# Fitting a nanobody to a helical face of XdhC

How does a binder grip a surface where small alanines and greasy leucines lie among charged side chains? That is the problem posed by this mostly helical site on xanthine dehydrogenase accessory protein XdhC from Alphaproteobacteria. All structures and binding effects described here are computed, not measured.

Target sequence: MSASSILPPSLPPSPARRSVAPPRAWTESYGVARHPVWLFGAGHVGRALVLALAPLPFALTWCDSREGAFPAHIPANVTPLHHDAPDELVARIPAGAFVLVMSHSHPIDLAVTAAALARDDLPFVGLIGSRTKRARFEKRYRELGIADARIAQLSCPIGIAGITNKDPAIIAAATAAQLLALRETLPHQEITDHA

Starting nanobody: QVQLQESGGGLVQAGGSLRLSCAASGNISNFIFIGWYRQAPGKEREFVAGILVAYPSEADSVKGRFTISRDNAKNTVYLQMNSLKPEDTAVYYCAAFDITPARFYWGQGTQVTVSS

This is the structural model for those sequences.
Amino acid sequence: MSASSILPPSLPPSPARRSVAPPRAWTESYGVARHPVWLFGAGHVGRALVLALAPLPFALTWCDSREGAFPAHIPANVTPLHHDAPDELVARIPAGAFVLVMSHSHPIDLAVTAAALARDDLPFVGLIGSRTKRARFEKRYRELGIADARIAQLSCPIGIAGITNKDPAIIAAATAAQLLALRETLPHQEITDHA
Amino acid sequence: QVQLQESGGGLVQAGGSLRLSCAASGNISNFIFIGWYRQAPGKEREFVAGILVAYPSEADSVKGRFTISRDNAKNTVYLQMNSLKPEDTAVYYCAAFDITPARFYWGQGTQVTVSS
């Protein structure tokens, strides 16, 4: 009798939601949970990426150390955050977030990526840059005590294999596709009701 | 110019403990990294433990035995070394890393000797 034994746990979920649903909630969007993305850099590529990500299921925190770097009009799912020491913001990044680094300064890029790689709970750390920049940064990461397994997980260059054009809009499109693909590989996320 | 001064080294029996201190002449919260390296005779200098921004970490060979901490009010970083082994015998260096310019600053080192 029993070996169908594991089937009792597969009983259908209770349909009780119908009886308790709030009236206004019936008009809420049936949501795809917005995945947190922290973007460091408000230069040309960062601006293009913000536009490319705006219609996609992400919640962006957009960081730059320069006062006045952000455009006047910013998409609703993007929160600008000015900070003189952007690496200090890495402690505020929620676990599971995607991190993208494309600042105006190689020292800032190093500080932010190093701090992000030092955490083991950030599944994506991407850096814009050349092969030479990547090689220099990898040497520094080892000197700073970052584990080789974490260093190997750095995405640089960002984007999709086969797209090497450096136009900011093309980099942004390729990177958005990369983040969408990564989002689909993460553990299942429950849809969060957004008011 | 940043100056780093280590103290607390010495001779200890295997299984014993030591606490190293590193006093800085500049504000240690201004560095993105501060930590400890060691160099045994005939070997390259290797990472032991560090605090990168706010994240402490320890090398695999010392994980669970060594703990790094810092006291910003005293401008000092500490390395608590427990369950010491003869393989831990080395000169221990304090180091800080700044991003502008991107470089390390090193202390003079303190000898730790673990007898079996």

Residues are numbered sequentially along each chain, not by an antibody scheme. Each mutant is made from and compared with the current lead, initially the starting nanobody.

## Y55Q

Problem: Binder Tyr55, in CDR2, rests against target Ala91, Ala118 and Arg119. Is predicted binding preserved, improved, or reduced following Y55Q?

Solution: Greatly reduced. The mutant cannot be placed reliably on the target and is dropped. Glutamine probably cannot replace the ring's broad packing surface.

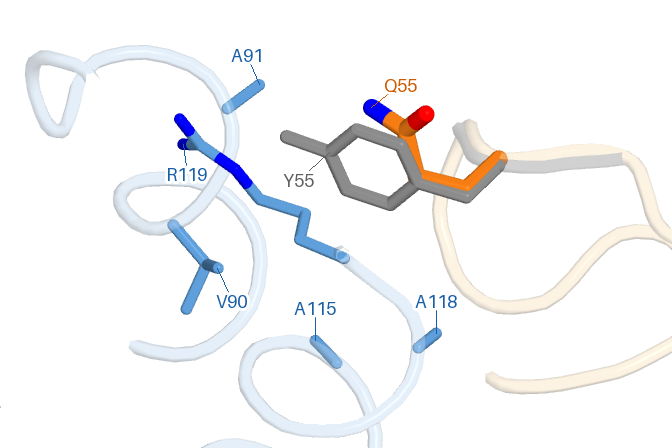
Y55Q laid onto the earlier design's pose, with the old side chain gray, the new one orange, and target Val90, Ala91, Ala115, Ala118 and Arg119 blue. Only one of the repeated predictions is pictured each time, with dashes for its possible hydrogen bonds; the discussion ignores those that don't recur across predictions.

## Y55M

Problem: Methionine offers a nonpolar alternative to the same tyrosine beside target Ala91, Ala118 and Arg119. Does Y55M improve predicted recognition?

Solution: No, it worsens sharply, and Tyr55 stays. No dependable binding geometry emerges, suggesting that hydrophobicity alone is insufficient here.

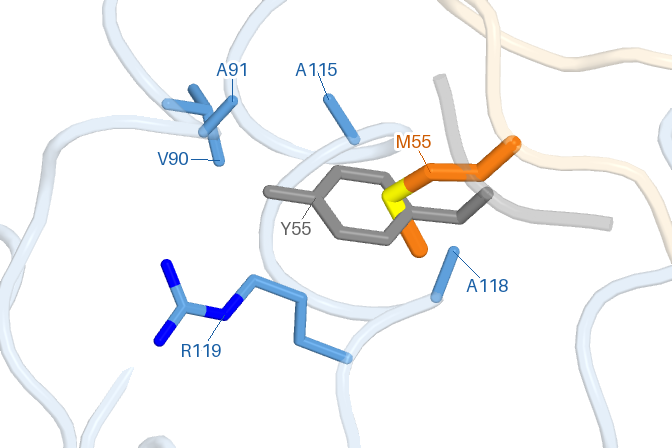
Y55M with target Val90, Ala91, Ala115, Ala118 and Arg119.

## Y55N

Problem: A short amide now replaces the ring that covers target Ala91, Ala118 and Arg119. Gain, loss or no change in modelled binding from Y55N?

Solution: A large loss, so the current lead stands. The mutant's placement is again uncertain. Asparagine is probably too small and polar to cover this patch.

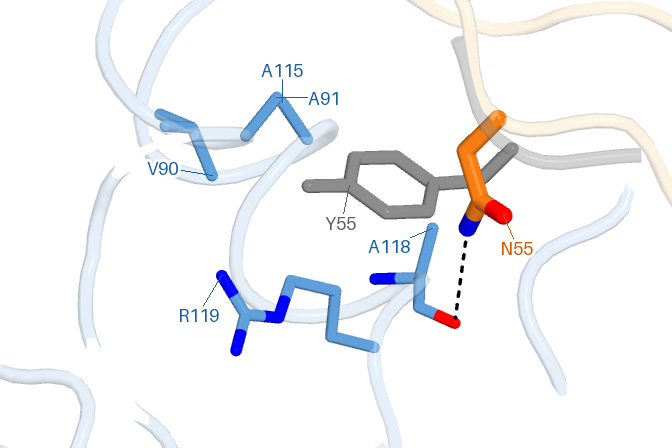
Y55N with target Val90, Ala91, Ala115, Ala118 and Arg119.

## F104V

Problem: Binder Phe104, in CDR3, lies against target Glu143 and Leu144. Can you say whether F104V raises predicted binding?

Solution: It doesn't; it lowers it greatly, and Phe104 stays. No convincing arrangement of the complex is found. Valine is nonpolar but may lack the ring's reach.

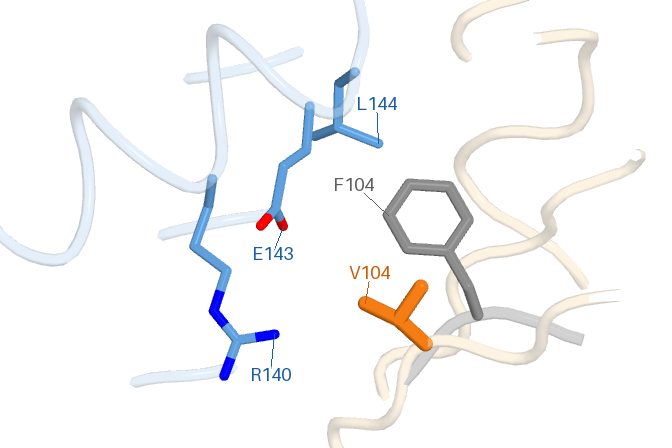
F104V with target Arg140, Glu143 and Leu144.

## S57L

Problem: Binder Ser57, in CDR2, only grazes target Gly145. Which label fits the predicted effect of S57L: beneficial, detrimental, or neutral?

Solution: Strongly beneficial, and this mutant becomes the current lead. The nanobody repositions, with Leu57 settling against target Ala118 and Ile146. Leucine likely buries nonpolar surface that serine leaves uncovered.

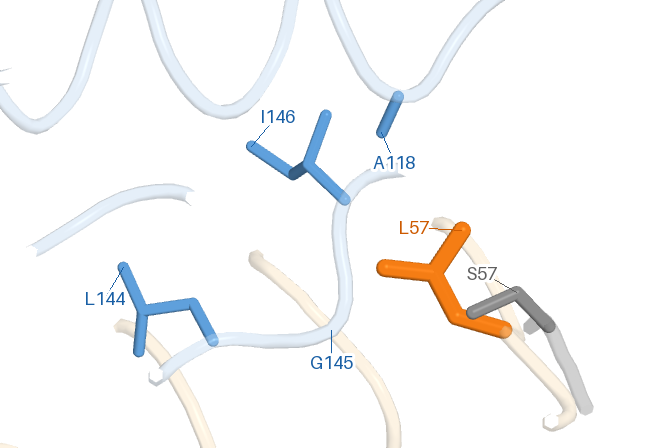
S57L with target Ala118, Leu144, Gly145 and Ile146.

## Y55K

Problem: In the current lead, binder Tyr55 contacts target Ala118 and Arg119. Is binding expected to be tighter or looser after Y55K?

Solution: Much looser, so tyrosine remains. The binder shifts, and Lys55 keeps the contact with Ala118 but not Arg119. Repulsion between positive charges may contribute, although losing the ring is common to all four replacements.

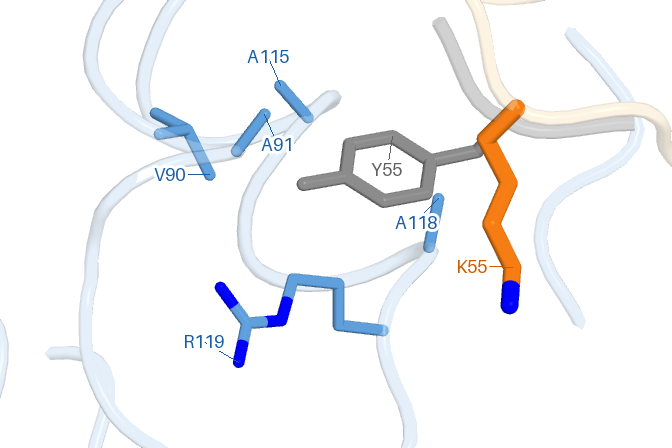
Y55K with target Val90, Ala91, Ala115, Ala118 and Arg119.

## E58Y

Problem: Binder Glu58, in CDR2, has no persistent contact with the target. Is computed binding preserved, improved, or reduced following E58Y?

Solution: Improved, and E58Y joins S57L in the current lead. The nanobody sits differently, yet Tyr58 finds no lasting partner either, so the contacts do not explain the gain.

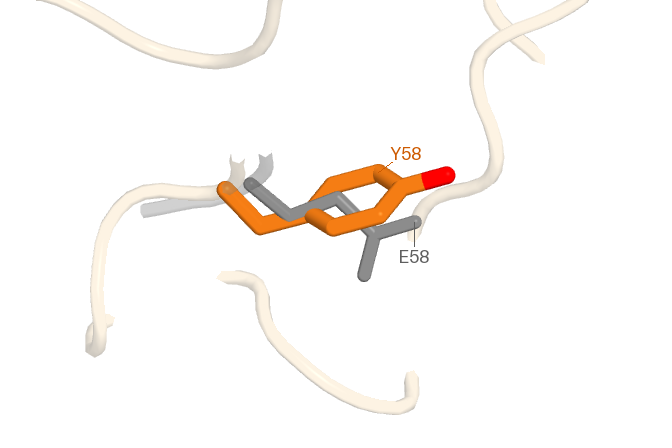
E58Y, with no target residue near enough to be drawn.

## F104N

Problem: Binder Phe104 still leans on target Glu143 and Leu144. Does F104N confer better modelled recognition?

Solution: No, it worsens greatly, and the mutant is set aside. Asn104 hydrogen-bonds to target Arg140, but the ring's packing disappears and binder Phe97 loses target Leu110. Together with the valine result, this suggests a need for a large nonpolar surface that a hydrogen bond cannot repay.

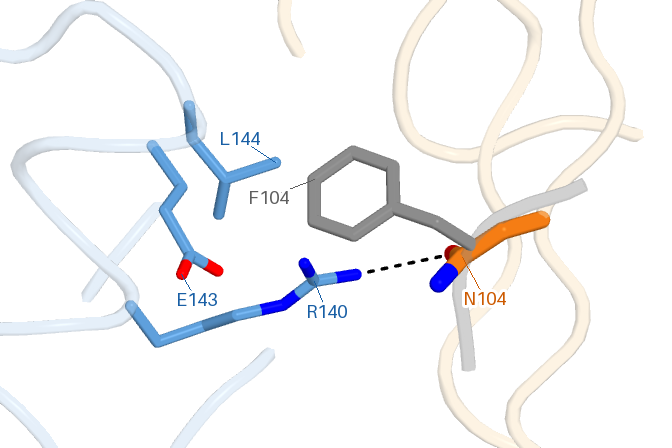
F104N with target Arg140, Glu143 and Leu144.

## F33Q

Problem: Binder Phe33, in CDR1, touches target Leu144. Gain, loss or no change in predicted affinity from F33Q?

Solution: A large loss, so Phe33 stays. The binder moves, and Gln33 lies against target Thr185, hydrogen-bonding to its backbone and side chain. Binder positions 33 and 104 both lose Leu144, which probably costs more than the polar contacts return.

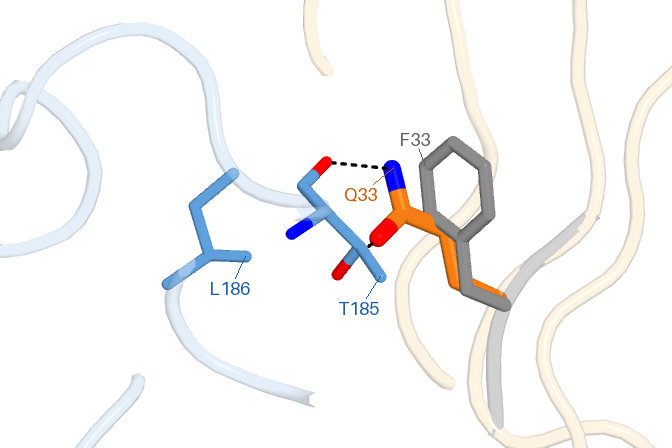
F33Q, with the old binder laid onto the new pose, beside target Thr185 and Leu186.

## L57M

Problem: Binder Leu57 nestles against target Ala118 and Ile146. Does L57M raise computed binding?

Solution: It doesn't; it lowers it sharply, and leucine is kept. Met57 merely brushes target Ala118, Leu144, Gly145 and Ile146, while binder Tyr55 loses Ala118. Leucine's branched shape seems to fit more snugly than a flexible, unbranched chain.

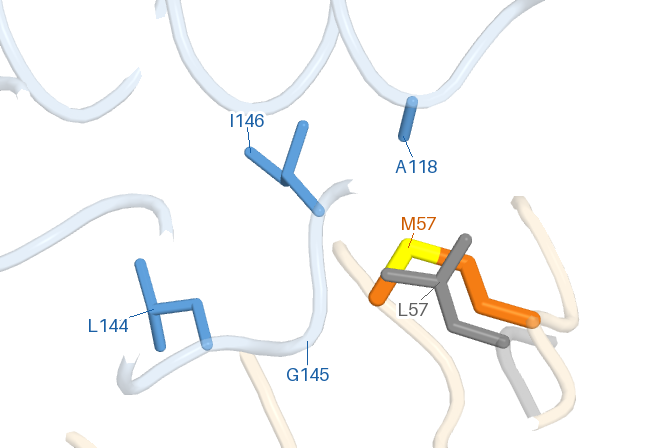
L57M with target Ala118, Leu144, Gly145 and Ile146.

## F33L

Problem: An aliphatic side chain replaces binder Phe33 against target Leu144. Is F33L predicted to be beneficial, detrimental, or neutral?

Solution: Detrimental, leaving the current lead unchanged. Leu33 still touches Leu144, and binder Phe47 and Leu52 gain contact with it too. These contacts do not account for the decline.

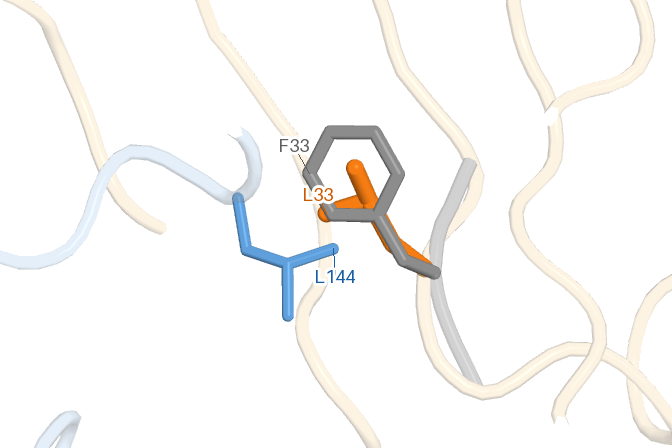
F33L with target Leu144.

## A102E

Problem: Binder Ala102, in CDR3, makes only glancing contact with target Arg140. Tighter or looser predicted binding after A102E?

Solution: Tighter, and A102E enters the current lead. Glu102 forms salt bridges with target Arg136 and Arg140 and rests against Leu110. The longer, negative side chain likely helps by reaching and complementing both arginines.

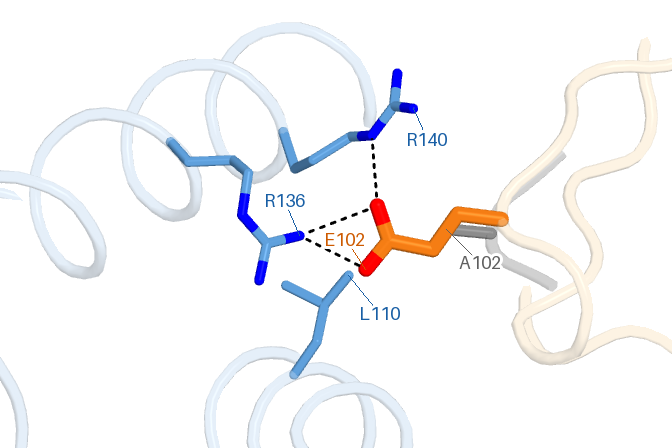
A102E with target Leu110, Arg136 and Arg140.

## S29G

Problem: Binder Ser29, in CDR1, makes no consistent target contact. Is modelled binding preserved, improved, or reduced following S29G?

Solution: Roughly preserved, and the mutation is not adopted. Gly29 is equally unengaged, which probably explains why the change matters little.

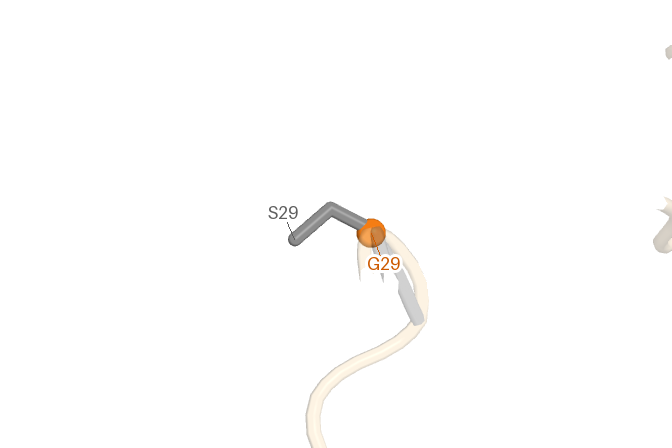
S29G, with no target residue close enough to show.

## R103E

Problem: Binder Arg103, in CDR3, has no regular partner on the target. Does reversing its charge with R103E improve predicted recognition?

Solution: No; recognition is essentially unaffected, and Arg103 stays. Glu103 also lacks a stable contact. The benefit at neighboring position 102 therefore seems to depend on where the negative charge sits.

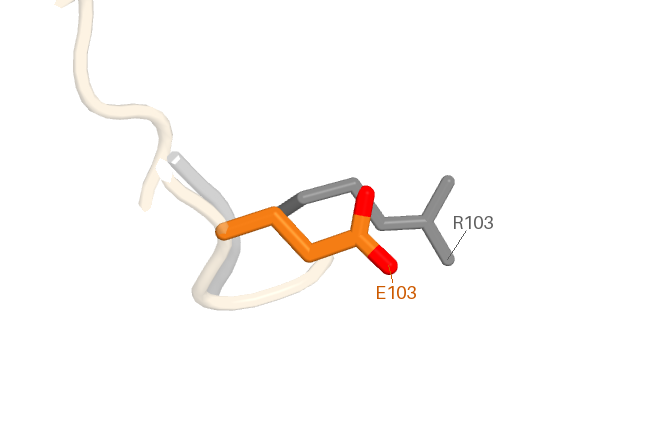
R103E, with no target residue within drawing range.

## F33L alongside Glu102

Problem: The current lead now carries Glu102, and its Phe33 still meets target Leu144. Gain, loss or no change in computed binding from F33L in this setting?

Solution: No appreciable change, so Phe33 is retained. Leu33 holds Leu144, although binder Leu52 loses target Ala118 and binder Phe104 loses Leu144. The contacts do not explain the milder outcome, but a mutation's cost can evidently depend on the rest of the binder.

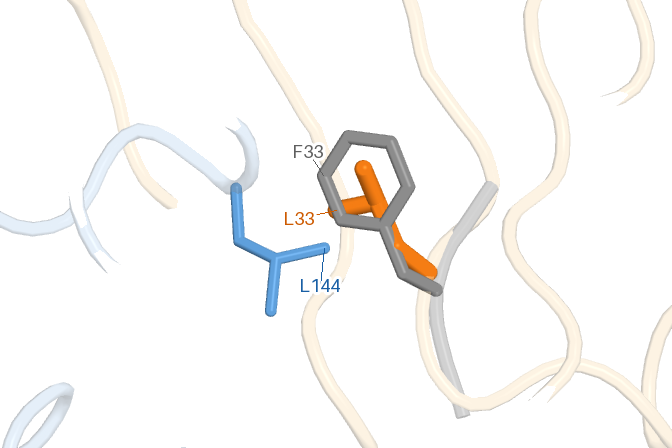
F33L beside target Leu144.

## The resulting design

The best design combines S57L, E58Y and A102E. It is predicted to bind far better than the starting nanobody, with a confidently modelled interface.

Final sequence: QVQLQESGGGLVQAGGSLRLSCAASGNISNFIFIGWYRQAPGKEREFVAGILVAYPLYADSVKGRFTISRDNAKNTVYLQMNSLKPEDTAVYYCAAFDITPERFYWGQGTQVTVSS

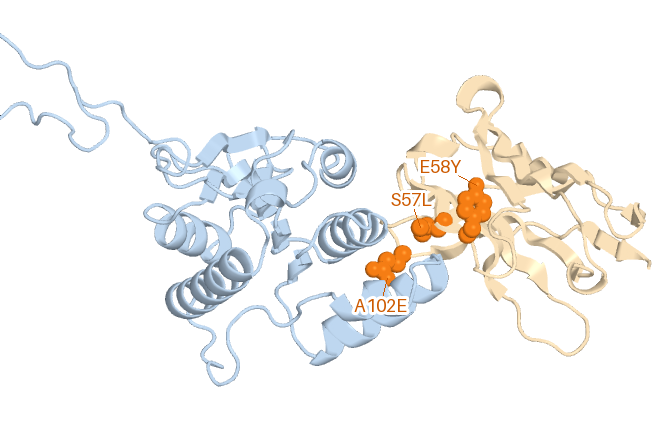
The whole final complex, with the target pale blue, the binder pale orange, and side chains that differ from the start as orange spheres.

## What this target wants

The predictions favor well-fitted nonpolar side chains supported by a precisely placed charge. In CDR2, that means a tyrosine ring at 55 against target Ala118 and Arg119, and a branched leucine at 57 against target Ala118 and Ile146. In CDR3, it means phenylalanine at 104 over target Glu143 and Leu144, and glutamate at 102 facing target Arg136 and Arg140. Binder position 33 prefers a hydrophobic group on Leu144, with phenylalanine more dependable than leucine. Tyrosine at 58 is also favored, for reasons that remain unclear.

Binder Ile32, Tyr37, Phe47, Leu52, Val53, Phe97 and Ile99 complete the modelled interface, mostly through packing, with Tyr37 hydrogen-bonding to the backbone of target Glu143. Their preferences are untested.

The predictions argue against giving up the rings at 55 and 104, treating methionine as interchangeable with leucine at 57, or trading packing on target Leu144 for new hydrogen bonds.